# Fitting a nanobody to the helices of 7,8-dihydroneopterin aldolase

The surface this nanobody covers is made of two helical stretches and the loop between them. Small nonpolar side chains and an exposed phenylalanine lie among arginines, lysines and a glutamate, giving a binder both greasy and charged groups to work with. The target is 7,8-dihydroneopterin aldolase, a folate biosynthesis enzyme, from the PVC group of bacteria, and the sequence here may be just one domain. All structures and binding effects are computed predictions, with no experimental measurement behind them.

Target sequence: MSSDRKTMDQIRLSRITLNTVIGVNPRERKTPQPVNVDLTLHLDLRAAGRRDRLRDTIDYAALVQRVRKVASKSHFRLLESLAEALAGLCLREKRVAAVDVTVEKPQALPGIGVAVTISRSR

Starting nanobody: QVQLQESGGGLVQAGGSLRLSCAASGSIDRIFYQGWYRQAPGKEREQVAGITVGGGTNYADSVKGRFTISRDNDTVYLQMNSLKPEDTAVYYCAAFAFVDDDSDDVALYWGQGTQVTVSS

Predicted complex (target, then binder):
Amino acid sequence: MSSDRKTMDQIRLSRITLNTVIGVNPRERKTPQPVNVDLTLHLDLRAAGRRDRLRDTIDYAALVQRVRKVASKSHFRLLESLAEALAGLCLREKRVAAVDVTVEKPQALPGIGVAVTISRSR
Amino acid sequence: QVQLQESGGGLVQAGGSLRLSCAASGSIDRIFYQGWYRQAPGKEREQVAGITVGGGTNYADSVKGRFTISRDNDTVYLQMNSLKPEDTAVYYCAAFAFVDDDSDDVALYWGQGTQVTVSS
């Protein structure tokens, strides 16, 4: 019986600033632009809290480096597509039961940022 | 080391259908995202469809309602219906994967491509 995700512990990674080629406009296809990412990882943290061992939790510094690598190698057109790839990345971590991914394009329109949020689980 | 091999391309008349396959081999347990891309002569390579390990899918606007991406074990498919001459391109599959189990590095792997030609 899997646990209800809403009762699980969380690791939140906030304000991950990336540079990535994203968008449909011709200028956007050539030049990386800033994108902000928030990740909420749902998992059980009880063992890590009891034993104080890195192997009982997520190495979030390593995860952020992988997120930046995906962004640097991707040329997605839509925020939704980048969010899906990042969700897939997070769910490869065995301990992660679910992830909420928010991807924001802070300069999508003059004075207006646009963000998408998705939630994915095992 | 992930290897990707496309198949199923060919010549088809407008309005017809094709099903592309992308078989993955090697360290496939490290894959977290796969996609189909296409490149017409003189054009930039563009994403057509993508699928996550959890089954989430996304599509380019130009193919929504006509193309369907799916996954069965180590093979990702692209069902292409109601084909148009504008769909003529080399179709590539691609995968994002960890380089190894302990690496902070990820890589984007490509197949060799399969030609799709849609005649009027």
């Amino acid at each position: 019986m899997s646990s209800d995700r809403k009762t699980m512990d969380q690791i939140r990674l906030s304000r991950i600033t990336l540079n990535t080629v994203i968008g449909v406009n011709p200028r956007e296809r050539k030049t990386p632009q800033p994108v902000n990412v928030d990740l909420t990882l749902h998992l059980d943290l009880r063992a890590a809290g009891r034993r104080d061992r890195l192997r009982d939790t997520i190495d979030y510094a390593a995860l952020v480096q992988r997120v930046r690598k995906v962004a640097s190698k991707s040329h997605f057109r839509l925020l939704e597509s980048l969010a899906e790839a990042l969700a897939g990345l997070c769910l490869r971590e065995k301990r992660v039961a679910a992830v909420d991914v928010t991807v924001e394009k802070p300069q999508a329109l003059p004075g207006i940022g646009v963000a998408v949020t998705i939630s994915r689980s095992r | 080391q992930v290897q990707l091999q496309e198949s199923g391309g060919g010549l088809v008349q407008a309005g017809g259908s094709l099903r592309l396959s992308c078989a993955a081999s090697g360290s496939i347990d490290r894959i977290f995202y796969q996609g189909w891309y296409r490149q017409a002569p003189g054009k930039e390579r563009e994403q057509v469809a993508g699928i996550t390990v959890g089954g989430g899918t996304n599509y380019a606007d130009s193919v929504k309602g006509r193309f369907t991406i799916s996954r069965d074990n180590d093979t990702v498919y692209l069902q292409m219906n109601s084909l148009k001459p504008e769909d003529t391109a080399v179709y590539y599959c691609a995968a994002f994967a960890f380089v190894d189990d302990d690496s902070d590095d990820v890589a984007l792997y490509w197949g060799q491509g399969t030609q799709v030609t849609v005649s009027s």

Residues are numbered sequentially along each chain, without an antibody numbering scheme. In the starting model, the nanobody's CDR1 and CDR2 loops lie mainly along the target helix running from Ser81 to Arg92, while CDR3 covers the stretch from Ala62 to Lys73. Each mutant is built on the running best, initially this starting design, and compared with it.

## F32R

Replacing the binder's CDR1 Phe32 with arginine gives a poorer predicted binder. The phenylalanine packs against target Val70, Gly88, Leu89 and Arg92, bridging both helices, whereas the mutant has no reliable docked position. A positive charge probably suits neither the nonpolar floor of this site nor the arginine at its rim. Phe32 stays.

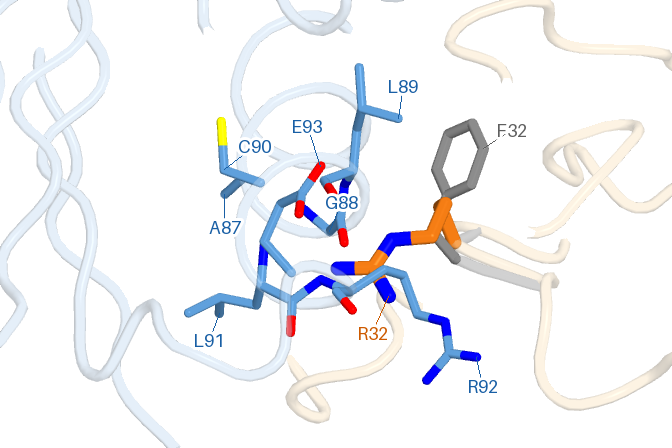
F32R laid onto the earlier design's pose near target Gly88, Leu89 and Arg92, with the old side chain gray, the new one orange and target residues blue. Here and below, any dashes link polar atoms that lie close in one sampled model; the text goes by what most predictions agree on, which may be fewer bonds.

## T57Y

With tyrosine in place of Thr57 in CDR2, the design ranks higher. Both side chains only graze target Glu84, so the contacts do not explain the gain. T57Y is carried forward into the running best.

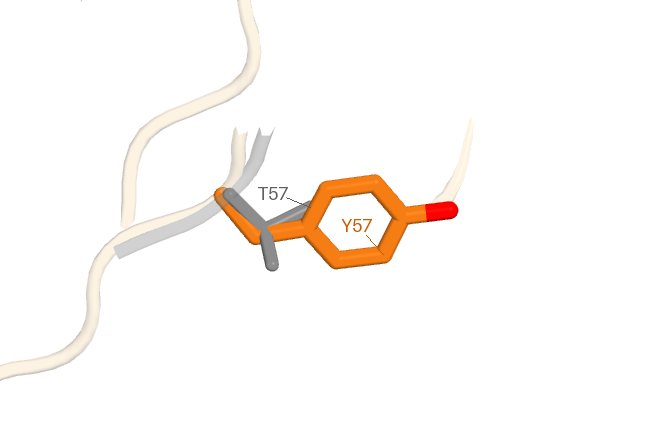
Close-up of T57Y, with no target residue near enough to be drawn.

## F96L

The mutant with leucine at CDR3 position 96 underperforms in silico. In the running best, binder Phe96 rests on target Val70, Lys73 and Ser74, where the helix gives way to the loop. With leucine, the complex can no longer be modelled with confidence. Leucine is still hydrophobic, which suggests that this spot also needs the reach or flat face of a ring, and the substitution is dropped.

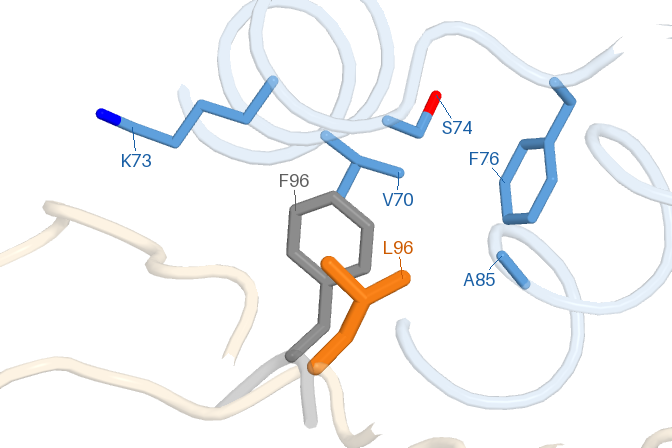
F96L beside target Val70, Lys73, Ser74 and Phe76.

## F32P

Proline at binder position 32 makes the modelled interface deteriorate sharply. Where Phe32 covers target Val70, Gly88, Leu89 and Arg92, the mutant offers no dependable pose to inspect. Proline is too short to fill the same space and also restricts the backbone, and either could contribute. The running best is unchanged.

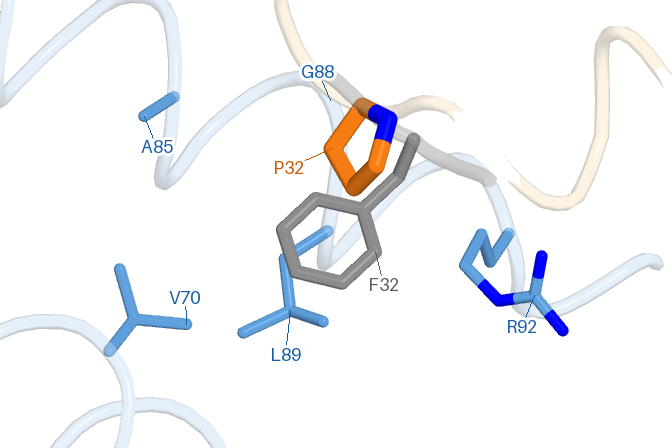
F32P with target Val70, Gly88, Leu89 and Arg92.

## F96A

Cutting binder Phe96 down to alanine yields a much poorer predicted binder. The ring that lies on target Val70, Lys73 and Ser74 is gone, and the nanobody's placement becomes uncertain. The penalty exceeds that of leucine, consistent with a site that suffers more as more side chain is removed. Phe96 is retained.

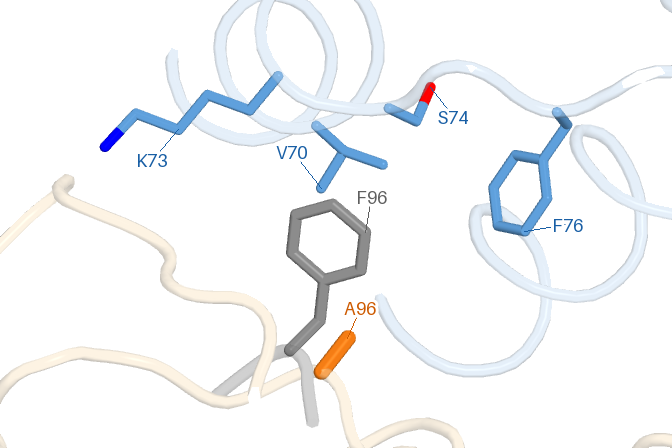
F96A next to target Val70, Lys73, Ser74 and Phe76.

## I31D

Aspartate in place of CDR1 Ile31 leaves the ranking about the same. Isoleucine makes only glancing contact with target Arg92, and aspartate does no more, despite its complementary charge. Elsewhere, the backbone hydrogen bond between binder Ser103 and target Arg66 is lost. Position 31 seems peripheral, and the substitution is not adopted.

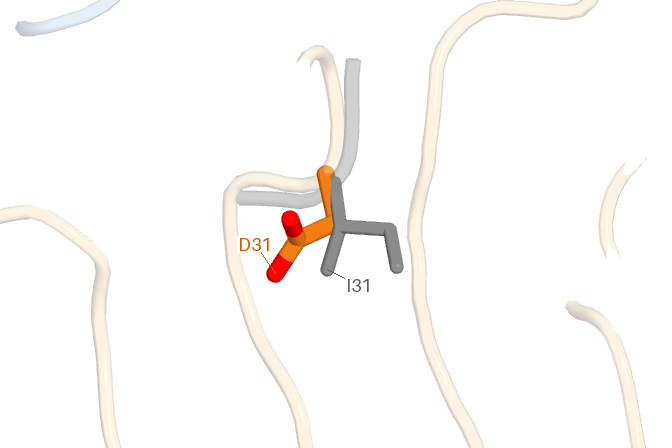
Close-up of I31D, where no target residue lies close enough to appear.

## R30E

Reversing the charge of binder Arg30, also in CDR1, produces no real change in predicted binding. The arginine scarcely meets target Arg92, while glutamate forms a salt bridge with it. However, the backbone hydrogen bond from binder Ser103 to target Arg66 again disappears. The two effects may offset each other, or an exposed salt bridge may simply be worth little. Arg30 remains.

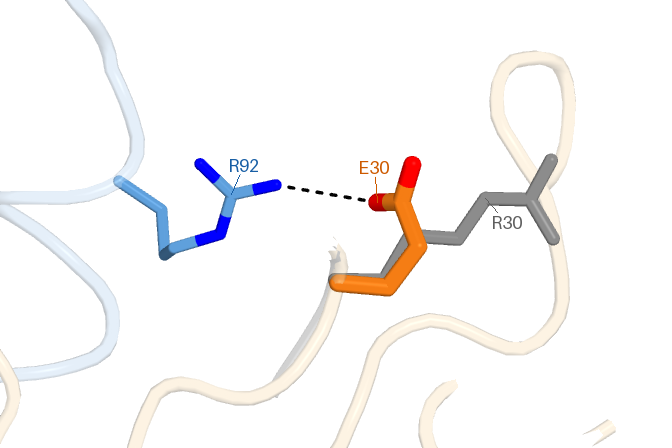
R30E and target Arg92.

## V106T

Swapping CDR3 Val106 for threonine is expected to make a far weaker binder. Valine nestles against target Arg66, Lys69 and Val70, and the threonine mutant fails to settle into a credible pose. The two side chains have nearly the same shape, but threonine trades a methyl group for a hydroxyl. Arginine and lysine have long hydrocarbon stems, so this patch is probably greasier than its charges suggest and a costly place to bury a polar group. Val106 is kept.

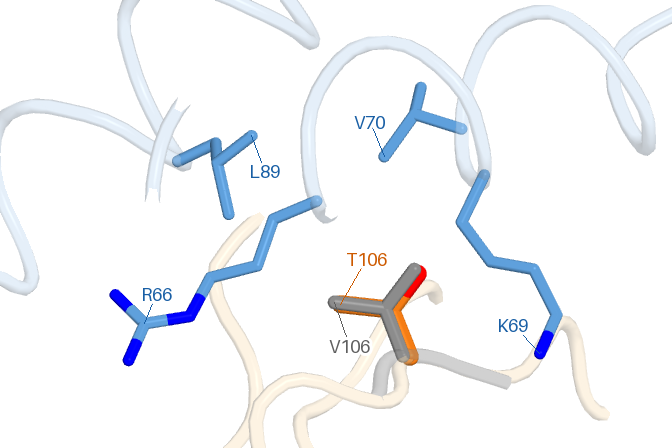
V106T among target Arg66, Lys69, Val70 and Leu89.

## G56I

The design ranks far lower when CDR2 Gly56 becomes isoleucine. Glycine sits at the edge of contact with target Glu84 and Arg120, and with isoleucine there is no trustworthy model of the complex. A bulky, branched, nonpolar side chain may crowd these charged residues while offering them no hydrogen bond, or it may strain the loop. The mutant is set aside.

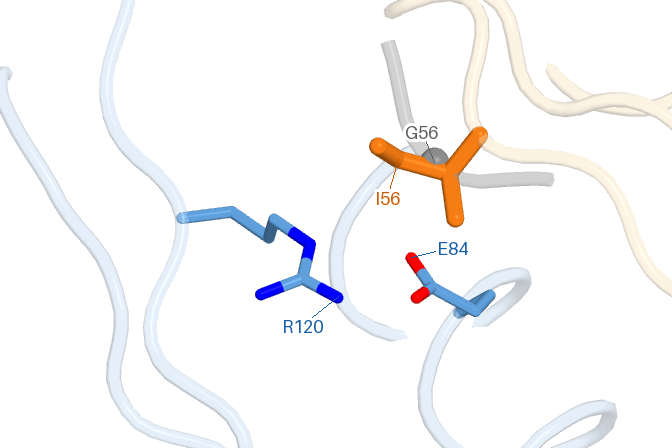
G56I near target Glu84 and Arg120.

## F98L

Leucine in place of CDR3 Phe98 outperforms the running best in silico. Phenylalanine packs on target Arg66, Leu89 and Arg92, whereas leucine keeps steady contact only with Arg66 in this model. A smaller side chain might let its neighbors seat more comfortably, but the lost contacts alone cannot account for a gain. F98L joins T57Y in the running best.

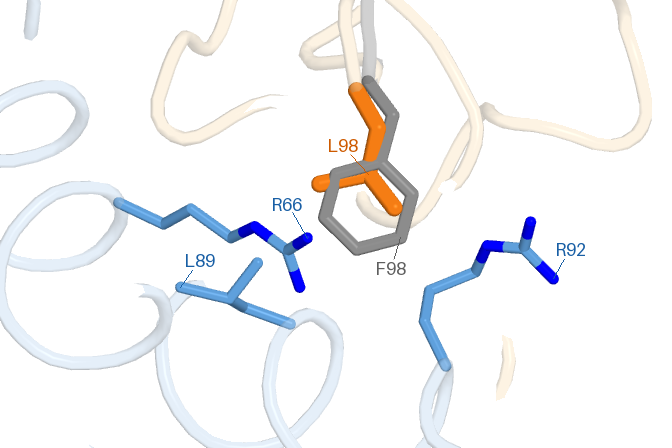
F98L with target Arg66, Leu89 and Arg92.

## G56S + Y59R

Two CDR2 substitutions, serine for Gly56 and arginine for Tyr59, together give a much better predicted binder. Where glycine only brushes the target, Ser56 hydrogen bonds to Glu84 and Arg120 and packs against Arg120. Position 59 stays at the fringe of target Leu78 with either side chain. Other contacts appear too: binder Tyr57 makes a backbone hydrogen bond to target Glu84, and framework Glu44 packs and forms a salt bridge with target Arg29.

A small hydroxyl-bearing side chain plausibly fits between charged residues where isoleucine does not. Neither substitution is tested alone, though, so the gain belongs to the pair. Both are carried forward.

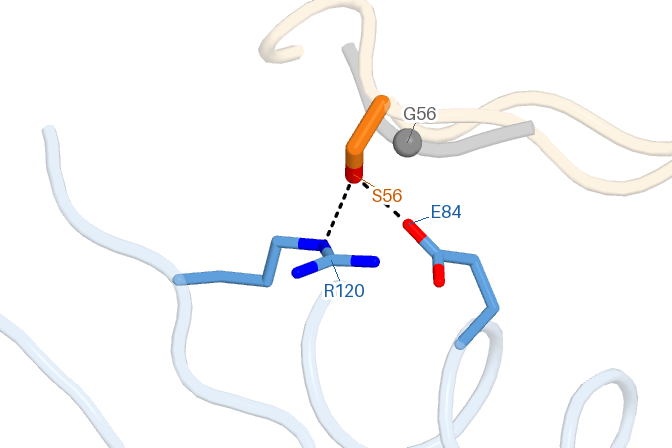
The G56S substitution beside target Glu84 and Arg120.

## G54V

The modelled interface improves when CDR2 Gly54 becomes valine. Glycine has no consistent contact with the target, while valine packs on Leu91 and the terminal Arg122. The added nonpolar surface probably extends the interface onto an unused patch, and the gain comes despite the loss of binder Tyr57's backbone hydrogen bond to target Glu84. G54V enters the running best.

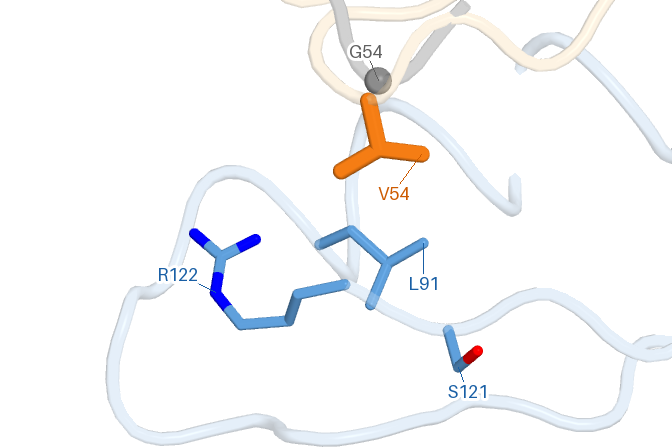
G54V with target Leu91, Ser121 and Arg122.

## Y33W + Y57I

Combining tryptophan at CDR1 position 33 with isoleucine at CDR2 position 57 is expected to give a weaker binder. Tyr33 packs on target Phe76, Glu84 and Ala85, and tryptophan keeps Phe76 and Ala85 but loses Glu84. Isoleucine, like Tyr57, hardly reaches Glu84. Elsewhere, binder Val53 gains packing on target Leu91, while binder Ser56 stops packing on target Arg120.

The larger ring may shift CDR2, or removing Tyr57 may undo its earlier benefit. This mutant cannot separate those possibilities, and both tyrosines stay.

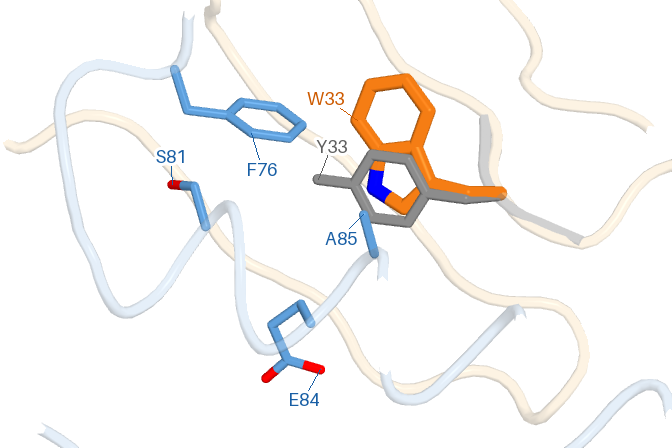
The Y33W substitution near target Phe76, Ser81, Glu84 and Ala85.

## F32Q

With glutamine replacing binder Phe32, the mutant underperforms badly in silico. The ring's packing on target Val70, Gly88, Leu89 and Arg92 gives way to an unresolved binding position. Charged arginine, rigid proline and neutral, polar glutamine all rank below phenylalanine here, so the likeliest common cause is the loss of a large hydrophobic ring. Phe32 is retained.

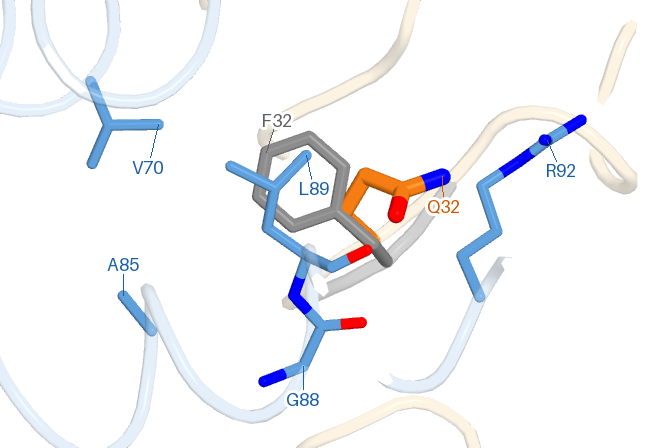
F32Q laid onto the earlier design's pose, with target Val70, Gly88, Leu89 and Arg92.

## R30D

Aspartate at binder position 30 ranks about level with the running best. In the current model, Arg30 holds its positive charge close to target Arg92, and aspartate turns that pairing into a salt bridge. As with glutamate, the better charge match brings no clear benefit, perhaps because water screens charges at the interface's edge. The substitution is not taken up.

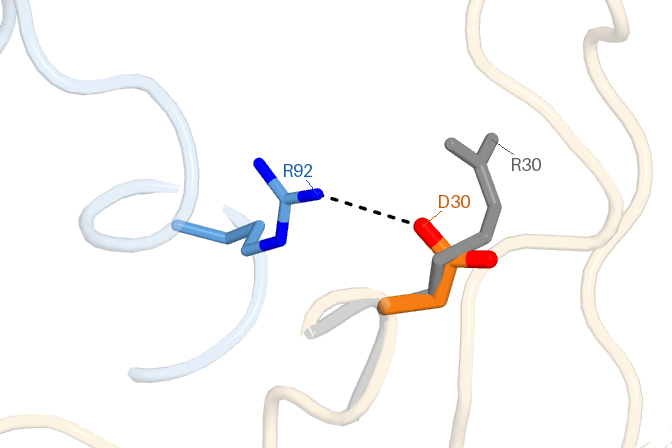
R30D and target Arg92.

## F96W

Enlarging binder Phe96 to tryptophan leaves the design neither a better nor a poorer predicted binder. Tryptophan packs on the same target residues, Val70, Lys73 and Ser74. Target Lys73 also gains a salt bridge with binder Asp105 and a backbone hydrogen bond with binder Val106, without lifting the ranking. Alongside leucine and alanine, this suggests that a large aromatic side chain matters more than which ring it carries. The running best keeps Phe96.

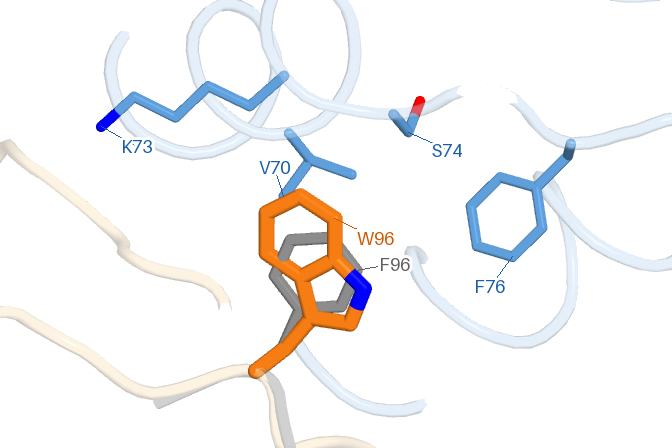
F96W against target Val70, Lys73, Ser74 and Phe76.

## The final design

The best design overall carries G54V + G56S + T57Y + Y59R + F98L. It ranks far higher than the starting nanobody, and its interface is predicted with confidence.

Final nanobody: QVQLQESGGGLVQAGGSLRLSCAASGSIDRIFYQGWYRQAPGKEREQVAGITVVGSYNRADSVKGRFTISRDNDTVYLQMNSLKPEDTAVYYCAAFALVDDDSDDVALYWGQGTQVTVSS

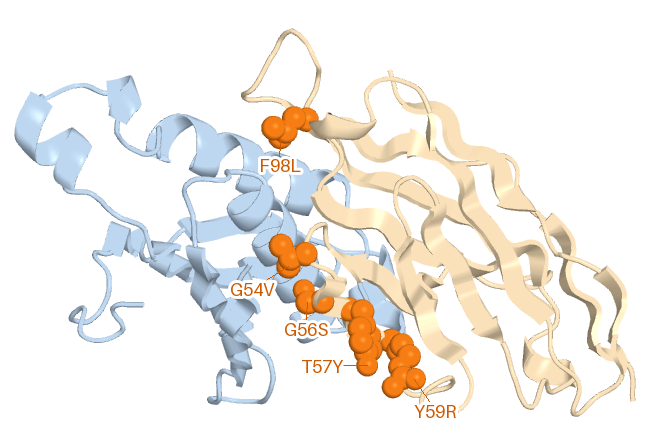
The whole final complex, with the target pale blue, the binder pale orange and side chains that differ from the start shown as orange spheres.

## What this target wants from a binder

The predictions favor a hydrophobic core centered on target Val70. On the binder, that means phenylalanine at 32 reaching across to target Gly88 and Leu89, phenylalanine or tryptophan at 96 against target Lys73 and Ser74, and nonpolar valine at 106 against target Arg66 and Lys69. At binder position 98, leucine is preferred to phenylalanine.

In CDR2, the models favor valine at 54 against target Leu91 and Arg122, and small, polar serine at 56 by target Glu84 and Arg120, though serine is supported only together with binder Arg59. Tyrosine beats threonine at 57 for reasons the contacts leave open. Binder Tyr33 on target Phe76 and binder Asn58 on target Ser81 also contribute contacts, as do salt bridges from binder Asp105 to target Lys69 and from framework Glu44 and Glu46 to target Arg77, but none of these is tested alone.

The predictions argue against polar residues or proline at binder position 32, smaller side chains at 96, a hydroxyl at 106, nonpolar bulk at 56, and the Y33W + Y57I pair. Acidic residues at 30 or 31 are tolerated but bring no predicted gain, even when they form a salt bridge with target Arg92.